Designing a minibinder against an archaeal 16S rRNA aminocarboxypropyltransferase

A phenylalanine on a target helix meets both of the binder's interface helices at this site. The target is the 16S rRNA aminocarboxypropyltransferase of a Nitrososphaerales archaeon, and the binder has 67 residues. Every structure and binding outcome here is computed rather than measured.

Target sequence: MPVRIYVHEMHQDDPKKCTSAKMCRMRLATPIYRLASIHPKMVVLDPTSTKVFTPKEDVSYGIVVIDCSWQKADEVFLHKIKGKRVRLPLLIAANPVHYGHIGVLSSLEAAAAALYLVSQKEQAEEMLNIYKWGPNFLVLNKDLLDAYLEAGCEEGILEVEKRVFRAAGERVKADLIDATKR

Starting binder: SSRRMKRLEFIETMLRKIDNSGISDEDRKRLLRMLIEMADALMDGDEERFSRLAREFMKDYNEALSQ

This is the structural model for those sequences.
């Protein structure tokens, strides 16, 4: 049974970078025009939440992606938003704007990650295929997504995240060390 | 979570800015070493050490730009 994907656009990003509009045009997501329309049982992907999305999420009422800039996320999520607000685990962006950055996902990537984590892998692939770069998201994150799936619970996912963040920090440190040698 | 990612992004941004600046080689290397310490503090979850280093870094960075 496919999972319902809803998108709400805050219109804070460059429209050429906005994947949520194409998701709706391709009938892979349903637009929500007003935040008040979000049902209390919907799962809302909220990067400011302290609760992480897990494979055990009840997604029977659908998943909401709110398309806003990462710079503005704190302001957006101060509003009273209904639904179960959870953040995605740390993943690596494949979109051309933020390629290789951790945690800066497009709406397309966020939706696909959530679908993958609730075992809707074919639906996630269909979503990603609307962009030429989209399938690269799974190539880049398959081991991470599979590790999160295997962990299955919040505690296990948080432990995987600690390893991901440390690896990212070590890469940045290596770049800094290399820079001192030039 | 969001804060630690923003802090890591800050370190990456400052690396690029230092590389594209007219800062002396001596100051550049010193500033890069401070960023390395900040990355270590960040990975260790040491909020107080990160904040102290960040303040010292910004002071030294601005001083280096003024020369």
């Amino acid at each position: 049974m496919p999972v319902r994907i809803y998108v709400h656009e805050m219109h804070q990003d460059d429209p050429k970078k906005c994947t949520s509009a194409k998701m709706c045009r391709m009938r892979l997501a349903t637009p929500i025009y007003r935040l008040a329309s979000i049902h209390p049982k919907m799962v809302v992907l909220d990067p400011t939440s302290t609760k992480v999305f897990t494979p055990k999420e009840d997604v029977s009422y659908g998943i909401v992606v709110i398309d806003c800039s990462w710079q503005k996320a704190d302001e957006v999520f101060l509003h009273k938003i209904k639904g179960k607000r959870v953040r995605l685990p740390l993943l690596i962006a494949a979109n051309p704007v933020h390629y290789g950055h951790i945690g800066v996902l497009s709406s397309l990537e966020a939706a696909a990650a959530a679908l993958y984590l609730v075992s809707q892998k074919e639906q996630a692939e269909e979503m990603l295929n609307i962009y030429k770069w989209g399938p690269n998201f799974l190539v880049l994150n398959k081991d991470l997504l599979d590790a999160y799936l295997e962990a299955g619970c919040e505690e296990g996912i948080l432990e995987v995240e600690k390893r991901v963040f440390r690896a990212a920090g070590e890469r940045v440190k290596a770049d800094l060390i290399d820079a001192t040698k030039r | 979570s969001s804060r630690r990612m923003k802090r890591l992004e800050f370190i990456e941004t400052m690396l690029r800015k230092i590389d594209n600046s007219g800062i002396s080689d001596e100051d550049r290397k010193r500033l890069l070493r401070m960023l390395i310490e900040m990355a270590d503090a960040l990975m260790d979850g040491d909020e107080e050490r990160f904040s102290r280093l960040a303040r010292e870094f910004m002071k030294d960075y601005n001083e280096a730009l003024s020369q």

Binder helices 1 and 2 lie along the target from Phe165 to Arg182, and helix 1 also reaches the loop residues Leu90 and Ile102. Each round makes substitutions in the parent sequence, the best design so far, and is judged against it.

Round 1. Does Met5→Pro + Leu32→Tyr hurt or help predicted binding? It helps, and this variant becomes the parent sequence. Early in helix 1, Pro5 keeps methionine's contact with target Leu90 but trades Ile102 and Phe165 for Gly103. On helix 2, Tyr32 covers target Ala179 and Thr180, as leucine does. Binder Arg3 takes over from Lys6 in pairing with target Asp74, and binder Glu9 gains a hydrogen bond to target His98. Neither substitution can be credited alone.

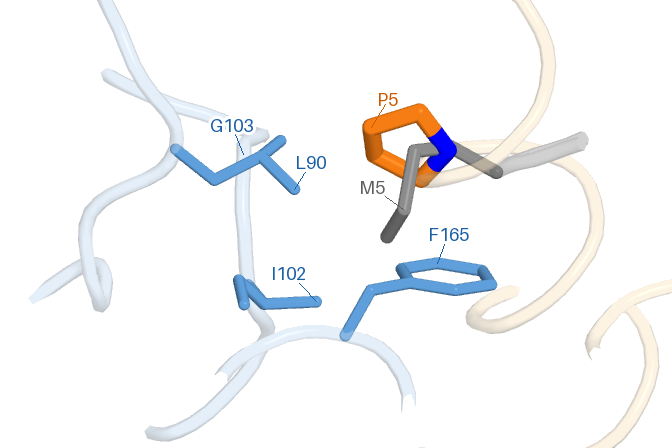
Met5→Pro, old side chain gray and new orange, with target Leu90, Ile102, Gly103 and Phe165 in blue. The close-ups each come from a single predicted structure, whose polar contacts are dashed; the text counts only contacts that most of the models share.

Round 2. Does Lys6→Arg + Ile36→Phe strengthen the binder's modelled hold? No, it stays roughly where it was, so the parent sequence stands. Arg6 remains against target Trp70, adding a hydrogen bond to its backbone and a salt bridge to Asp74. Phe36 meets the same target residues as isoleucine.

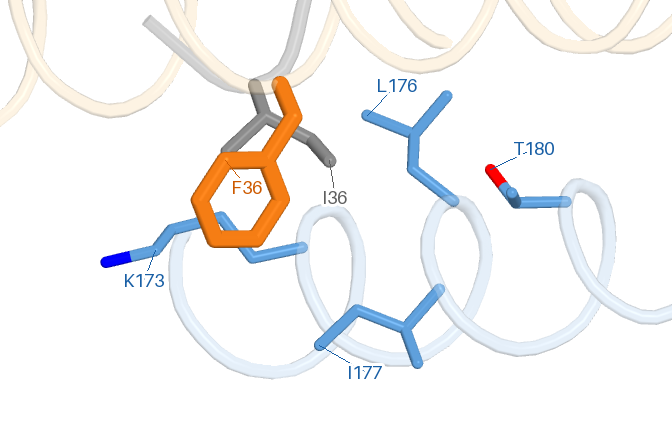
Ile36→Phe beside target Lys173, Leu176 and Ile177.

Round 3. Which way, if any, does Glu9→Tyr + Leu42→Ser move predicted binding? Downward, and the pair is dropped. Tyr9 reaches target Trp70 but lacks the hydrogen bond to His98, while Ser42 only grazes target Phe165. Losing leucine's nonpolar cover on that ring may contribute.

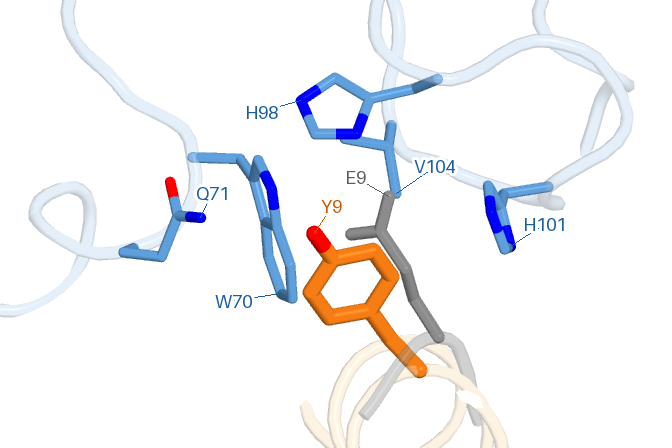
Glu9→Tyr near target Trp70, His98 and His101.

Round 4. Is computed binding stronger or weaker with Ser2→Arg + Arg4→Tyr? Weaker. Arg2 loses serine's hydrogen bond to the backbone of target Pro47. Tyr4 rests on target Phe165 as arginine does, but binder Leu8 leaves that ring and binder Arg3 loses its salt bridge.

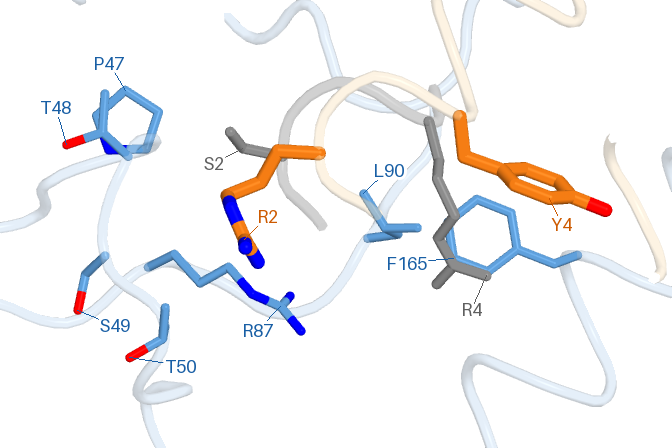
Ser2→Arg + Arg4→Tyr with target Pro47, Thr48 and Phe165.

Round 5. Is Arg4→Phe + Pro5→Glu expected to hurt or help binding? It hurts badly. Phe4 stays on target Phe165, but binder Leu8 again loses it. Glu5 exchanges target Leu90 and Gly103 for Ile102, bringing a charge into nonpolar surroundings that probably suit it poorly.

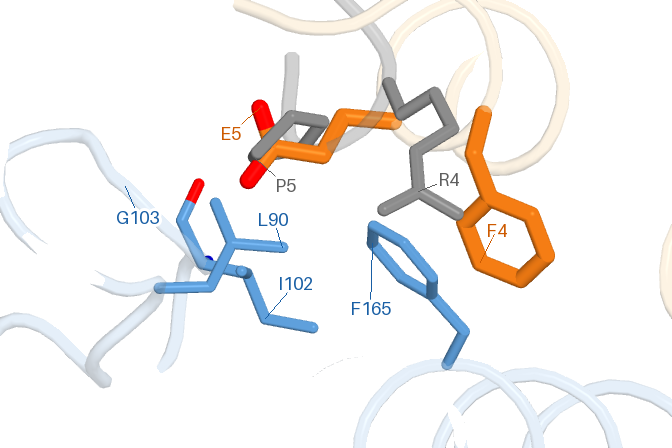
Arg4→Phe + Pro5→Glu among target Leu90, Ile102, Gly103 and Phe165.

Round 6. Does Arg28→Pro + Leu35→Asn tighten the predicted grip? No, it becomes far weaker, and the binder cannot be placed reliably. In the parent sequence, Arg28 only brushes target Arg182, while Leu35 lies against target Leu176. Proline may disrupt helix 2, and polar asparagine is a poor partner for leucine.

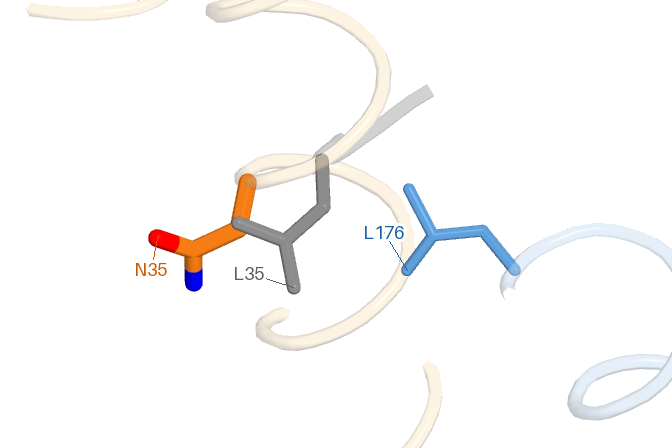
Leu35→Asn, overlaid on the parent's pose, beside target Leu176.

Round 7. In which direction does Leu8→Met + Ile36→Phe take modelled binding? Downward. Met8 keeps target Phe165, Gly169 and Val172 but loses Ala168, while Phe36 retains isoleucine's partners. Since Phe36 is tolerated in round 2, methionine is the likelier cause.

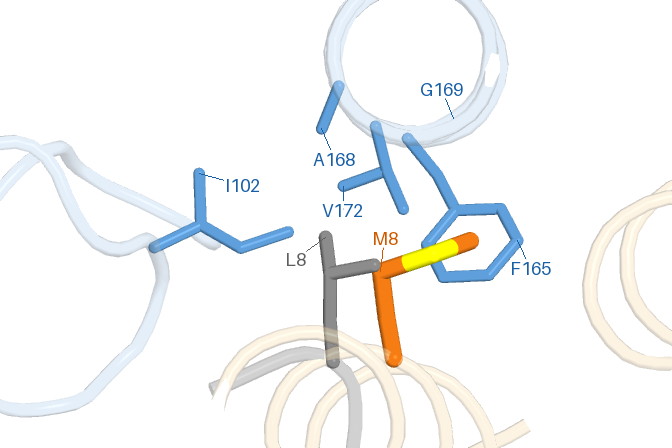
Leu8→Met with target Phe165, Ala168, Gly169 and Val172.

Round 8. Is predicted binding stronger or weaker for Ser2→Arg + Lys29→Arg? Neither; it is about equal, and the pair is not kept. Arg2 swaps the hydrogen bond to target Pro47 for a salt bridge with Asp74, and Arg29 meets target Thr180 as lysine does. This tolerance of Arg2 points toward Tyr4 as the trouble in round 4.

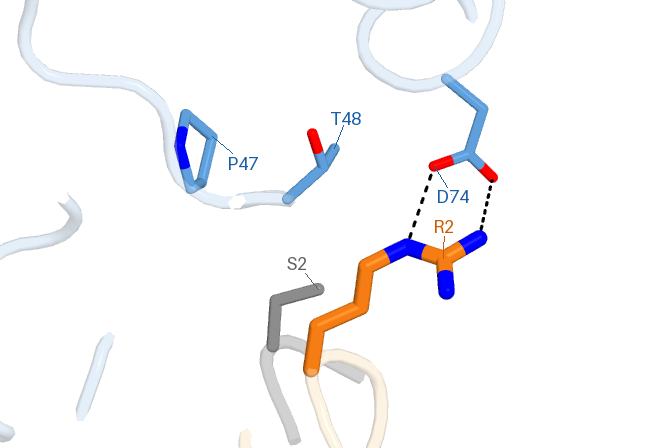
Ser2→Arg near target Pro47, Thr48 and Asp74.

Round 9. Does Ser2→Val + Lys29→Leu help or hurt computed binding? Neither, so the parent sequence stays. Val2 replaces serine's hydrogen bond with packing against target Pro47 and Trp70, and Leu29 still touches target Thr180. Both positions seem to accept charged or nonpolar side chains.

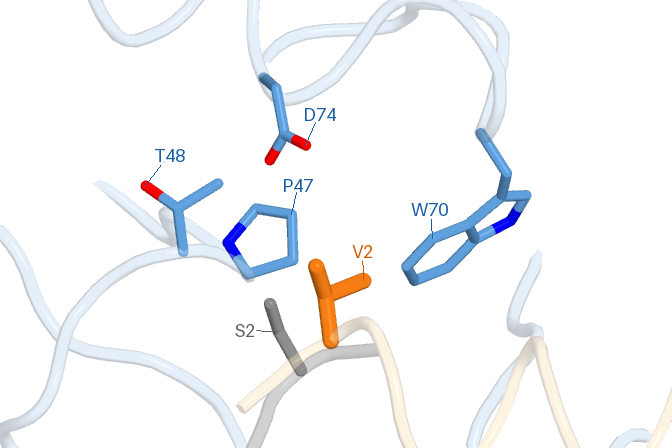
Ser2→Val near target Pro47, Thr48 and Trp70.

Round 10. Is Arg4→Tyr + Glu9→Ala predicted to strengthen binding? No, it gets much weaker. Tyr4 adds a hydrogen bond to the backbone of target Phe165, yet binder Leu8 loses that residue, as with each aromatic at position 4. Ala9, short and nonpolar, gives up target His98 and His101.

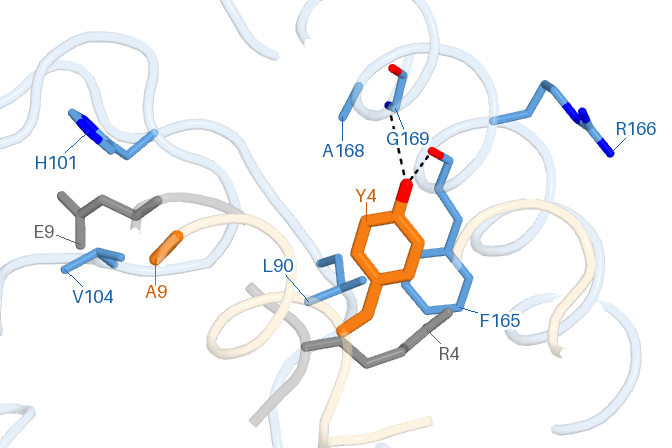
Arg4→Tyr + Glu9→Ala with target His101, Val104 and Phe165.

Round 11. Which way, if any, does Glu9→Ser + Arg28→Asn shift predicted binding? Upward, and both substitutions join the parent sequence. Ser9 hydrogen-bonds to target His101 instead of His98 and touches Val104, while Asn28 makes no lasting contact. Binder Leu8 gains target Ile102, and binder Met43 gains target Phe165. A small polar residue may let helix 1 settle against the loop, though serine's effect is not isolated.

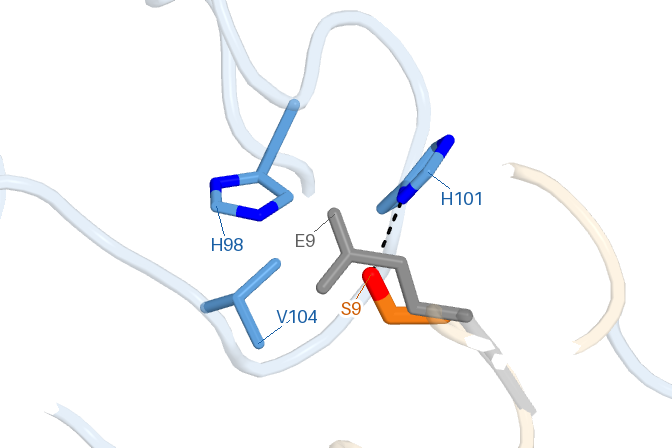
Glu9→Ser beside target His98, His101 and Val104.

Round 12. Does Ser1→Asp + Asp40→Ala leave modelled binding stronger or weaker? About equal, and neither is carried forward. Position 1 has no stable partner before or after. Ala40 removes the salt bridge to target Lys173, suggesting that this charge pair adds little.

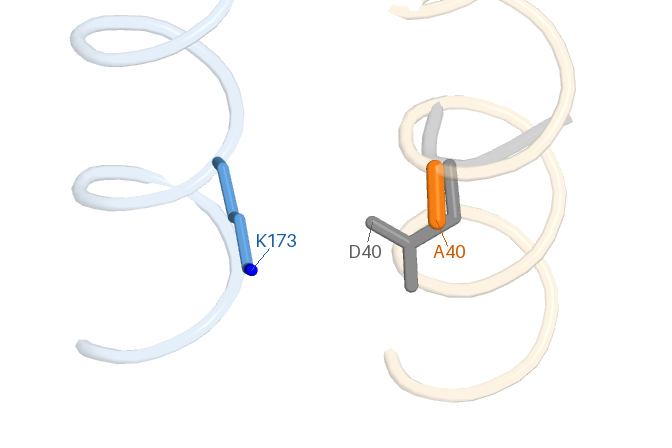
Asp40→Ala beside target Lys173.

Round 13. Does Arg4→Gln + Pro5→Val hurt or help expected binding? It hurts. Gln4 keeps target Phe165, but Val5 loses Gly103 and merely skims Leu90, Ile102 and Phe165. Binder Ser9 also loses its packing against target His101 and Val104, so helix 1 may sit less snugly.

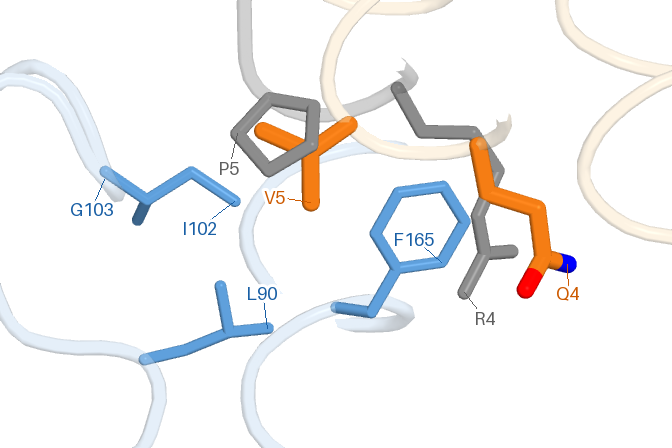
Arg4→Gln + Pro5→Val among target Leu90, Ile102, Gly103 and Phe165.

Round 14. Does Pro5→Phe + Ile36→Glu firm up the computed hold? No, it weakens greatly. Phe5 reaches target Leu90, Ile102 and Phe165, but binder Ser9 loses target His101. Glu36 hardly meets target Leu176 and Ile177, a nonpolar patch that probably prefers isoleucine or phenylalanine to a carboxylate.

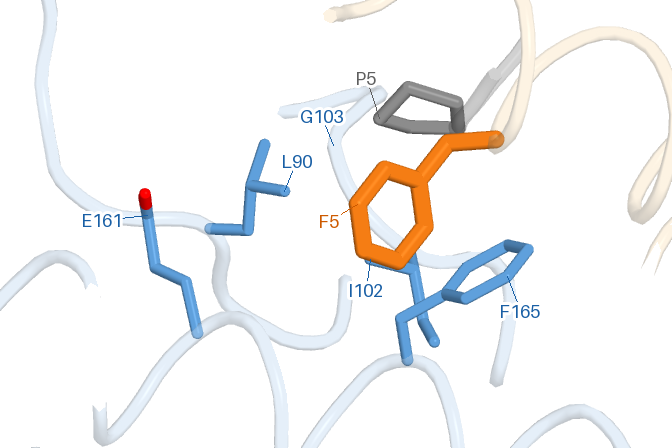
Pro5→Phe with target Leu90, Ile102, Gly103 and Phe165.

Round 15. In which direction does Leu15→Phe + Leu35→Gln send predicted binding? Sharply downward, with no dependable bound arrangement. In the parent sequence both leucines touch target Leu176, one from each helix. As in round 6, a polar amide at position 35 may spoil this cluster.

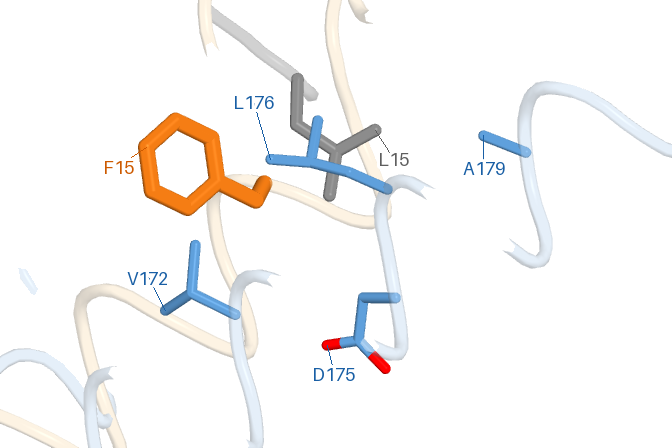
Leu15→Phe, overlaid on the parent's pose, with target Asp175, Leu176 and Ala179.

Round 16. Is modelled binding stronger or weaker with Pro5→Met + Glu12→Gln? Far weaker. Restored Met5 trades target Gly103 for Phe165, which binder Met43 loses. Gln12 sheds a charge but keeps target His101 and Val172. These modest contact changes do not explain so large a fall.

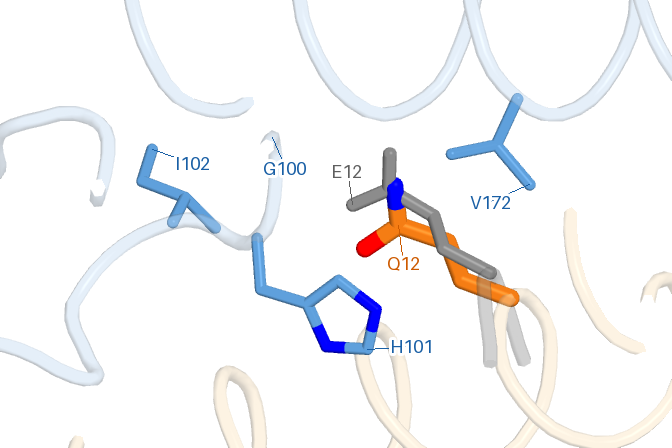
Glu12→Gln near target His101 and Val172.

Round 17. Does Pro5→Asp + Tyr32→Glu help or hurt predicted binding? It hurts severely, leaving the binder's placement uncertain. Acids replace the rings that cover target Leu90 and Gly103 at one end of the site and Ala179 and Thr180 at the other. Burying charge at either spot is plausibly costly.

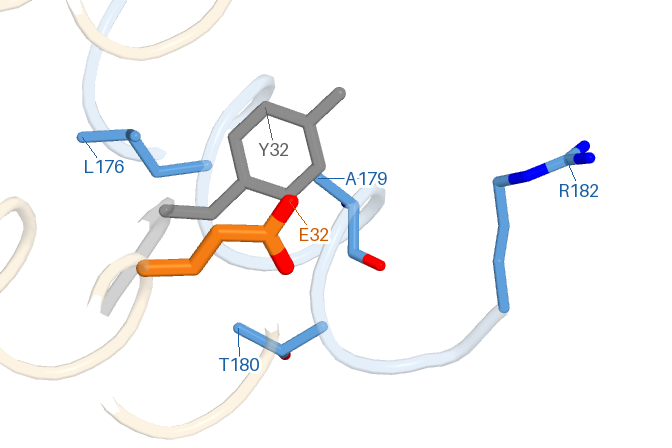
Tyr32→Glu, overlaid on the parent's pose, with target Ala179 and Thr180.

Round 18. Does Ser9→Trp + Leu15→Phe strengthen the modelled grip? No, it gets weaker. Trp9 lies against target His98 and His101 without serine's hydrogen bond, and binder Leu8 loses target Ile102. Phe15 keeps leucine's partners and adds target Ala179, hinting that Gln35 is the larger problem in round 15.

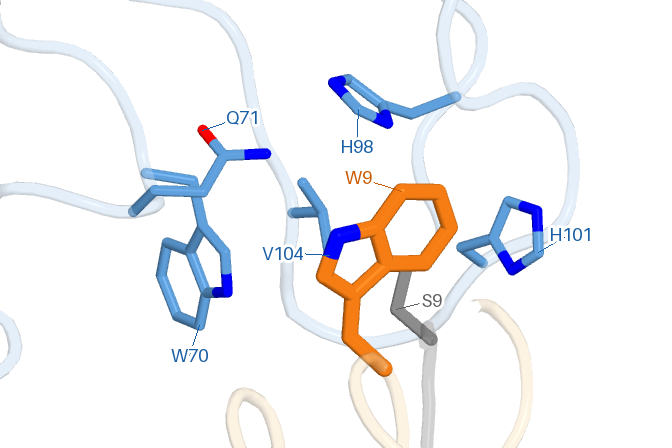
Ser9→Trp near target Trp70, His98, His101 and Val104.

The best design overall comes from round 11 and carries Met5→Pro + Glu9→Ser + Arg28→Asn + Leu32→Tyr. Its predicted binding is far better than the starting binder's, and its interface is modelled with confidence.

Final binder: SSRRPKRLSFIETMLRKIDNSGISDEDNKRLYRMLIEMADALMDGDEERFSRLAREFMKDYNEALSQ

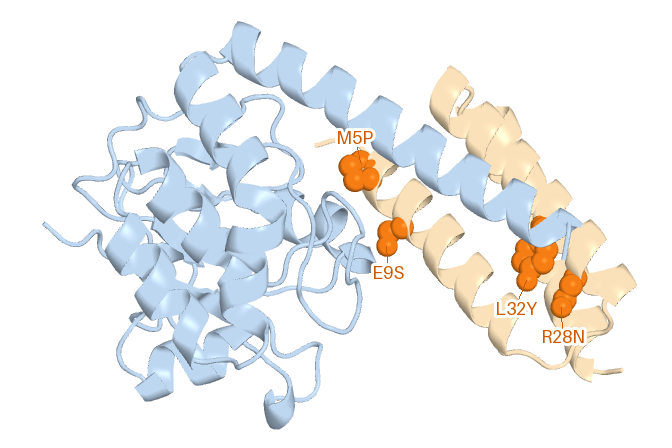
The final complex, target pale blue and binder pale orange, with side chains that differ from the start as orange spheres.

What does this target want from a binder? The predictions favor a nonpolar face along the target's Phe165 to Thr180 stretch. Binder Leu8, Leu42 and Met43 join Arg4 around target Phe165, binder Leu15, Leu35 and Ile36 surround target Leu176, and binder Tyr32 covers target Ala179 and Thr180. Toward the loops, they favor proline at binder position 5, against target Leu90 and Gly103, and a small hydrogen-bonding residue at position 9, facing target His101. Salt bridges from binder Arg3 to target Asp74 and binder Asp19 to target Arg182 flank this core, while binder positions 1, 2, 29 and 40 appear tolerant.

Because the substitutions come in pairs, individual effects remain inferences. Even so, the predictions argue against replacing binder Pro5, placing aromatics at 4 or 9, or putting polar side chains at 35, 36 or 42.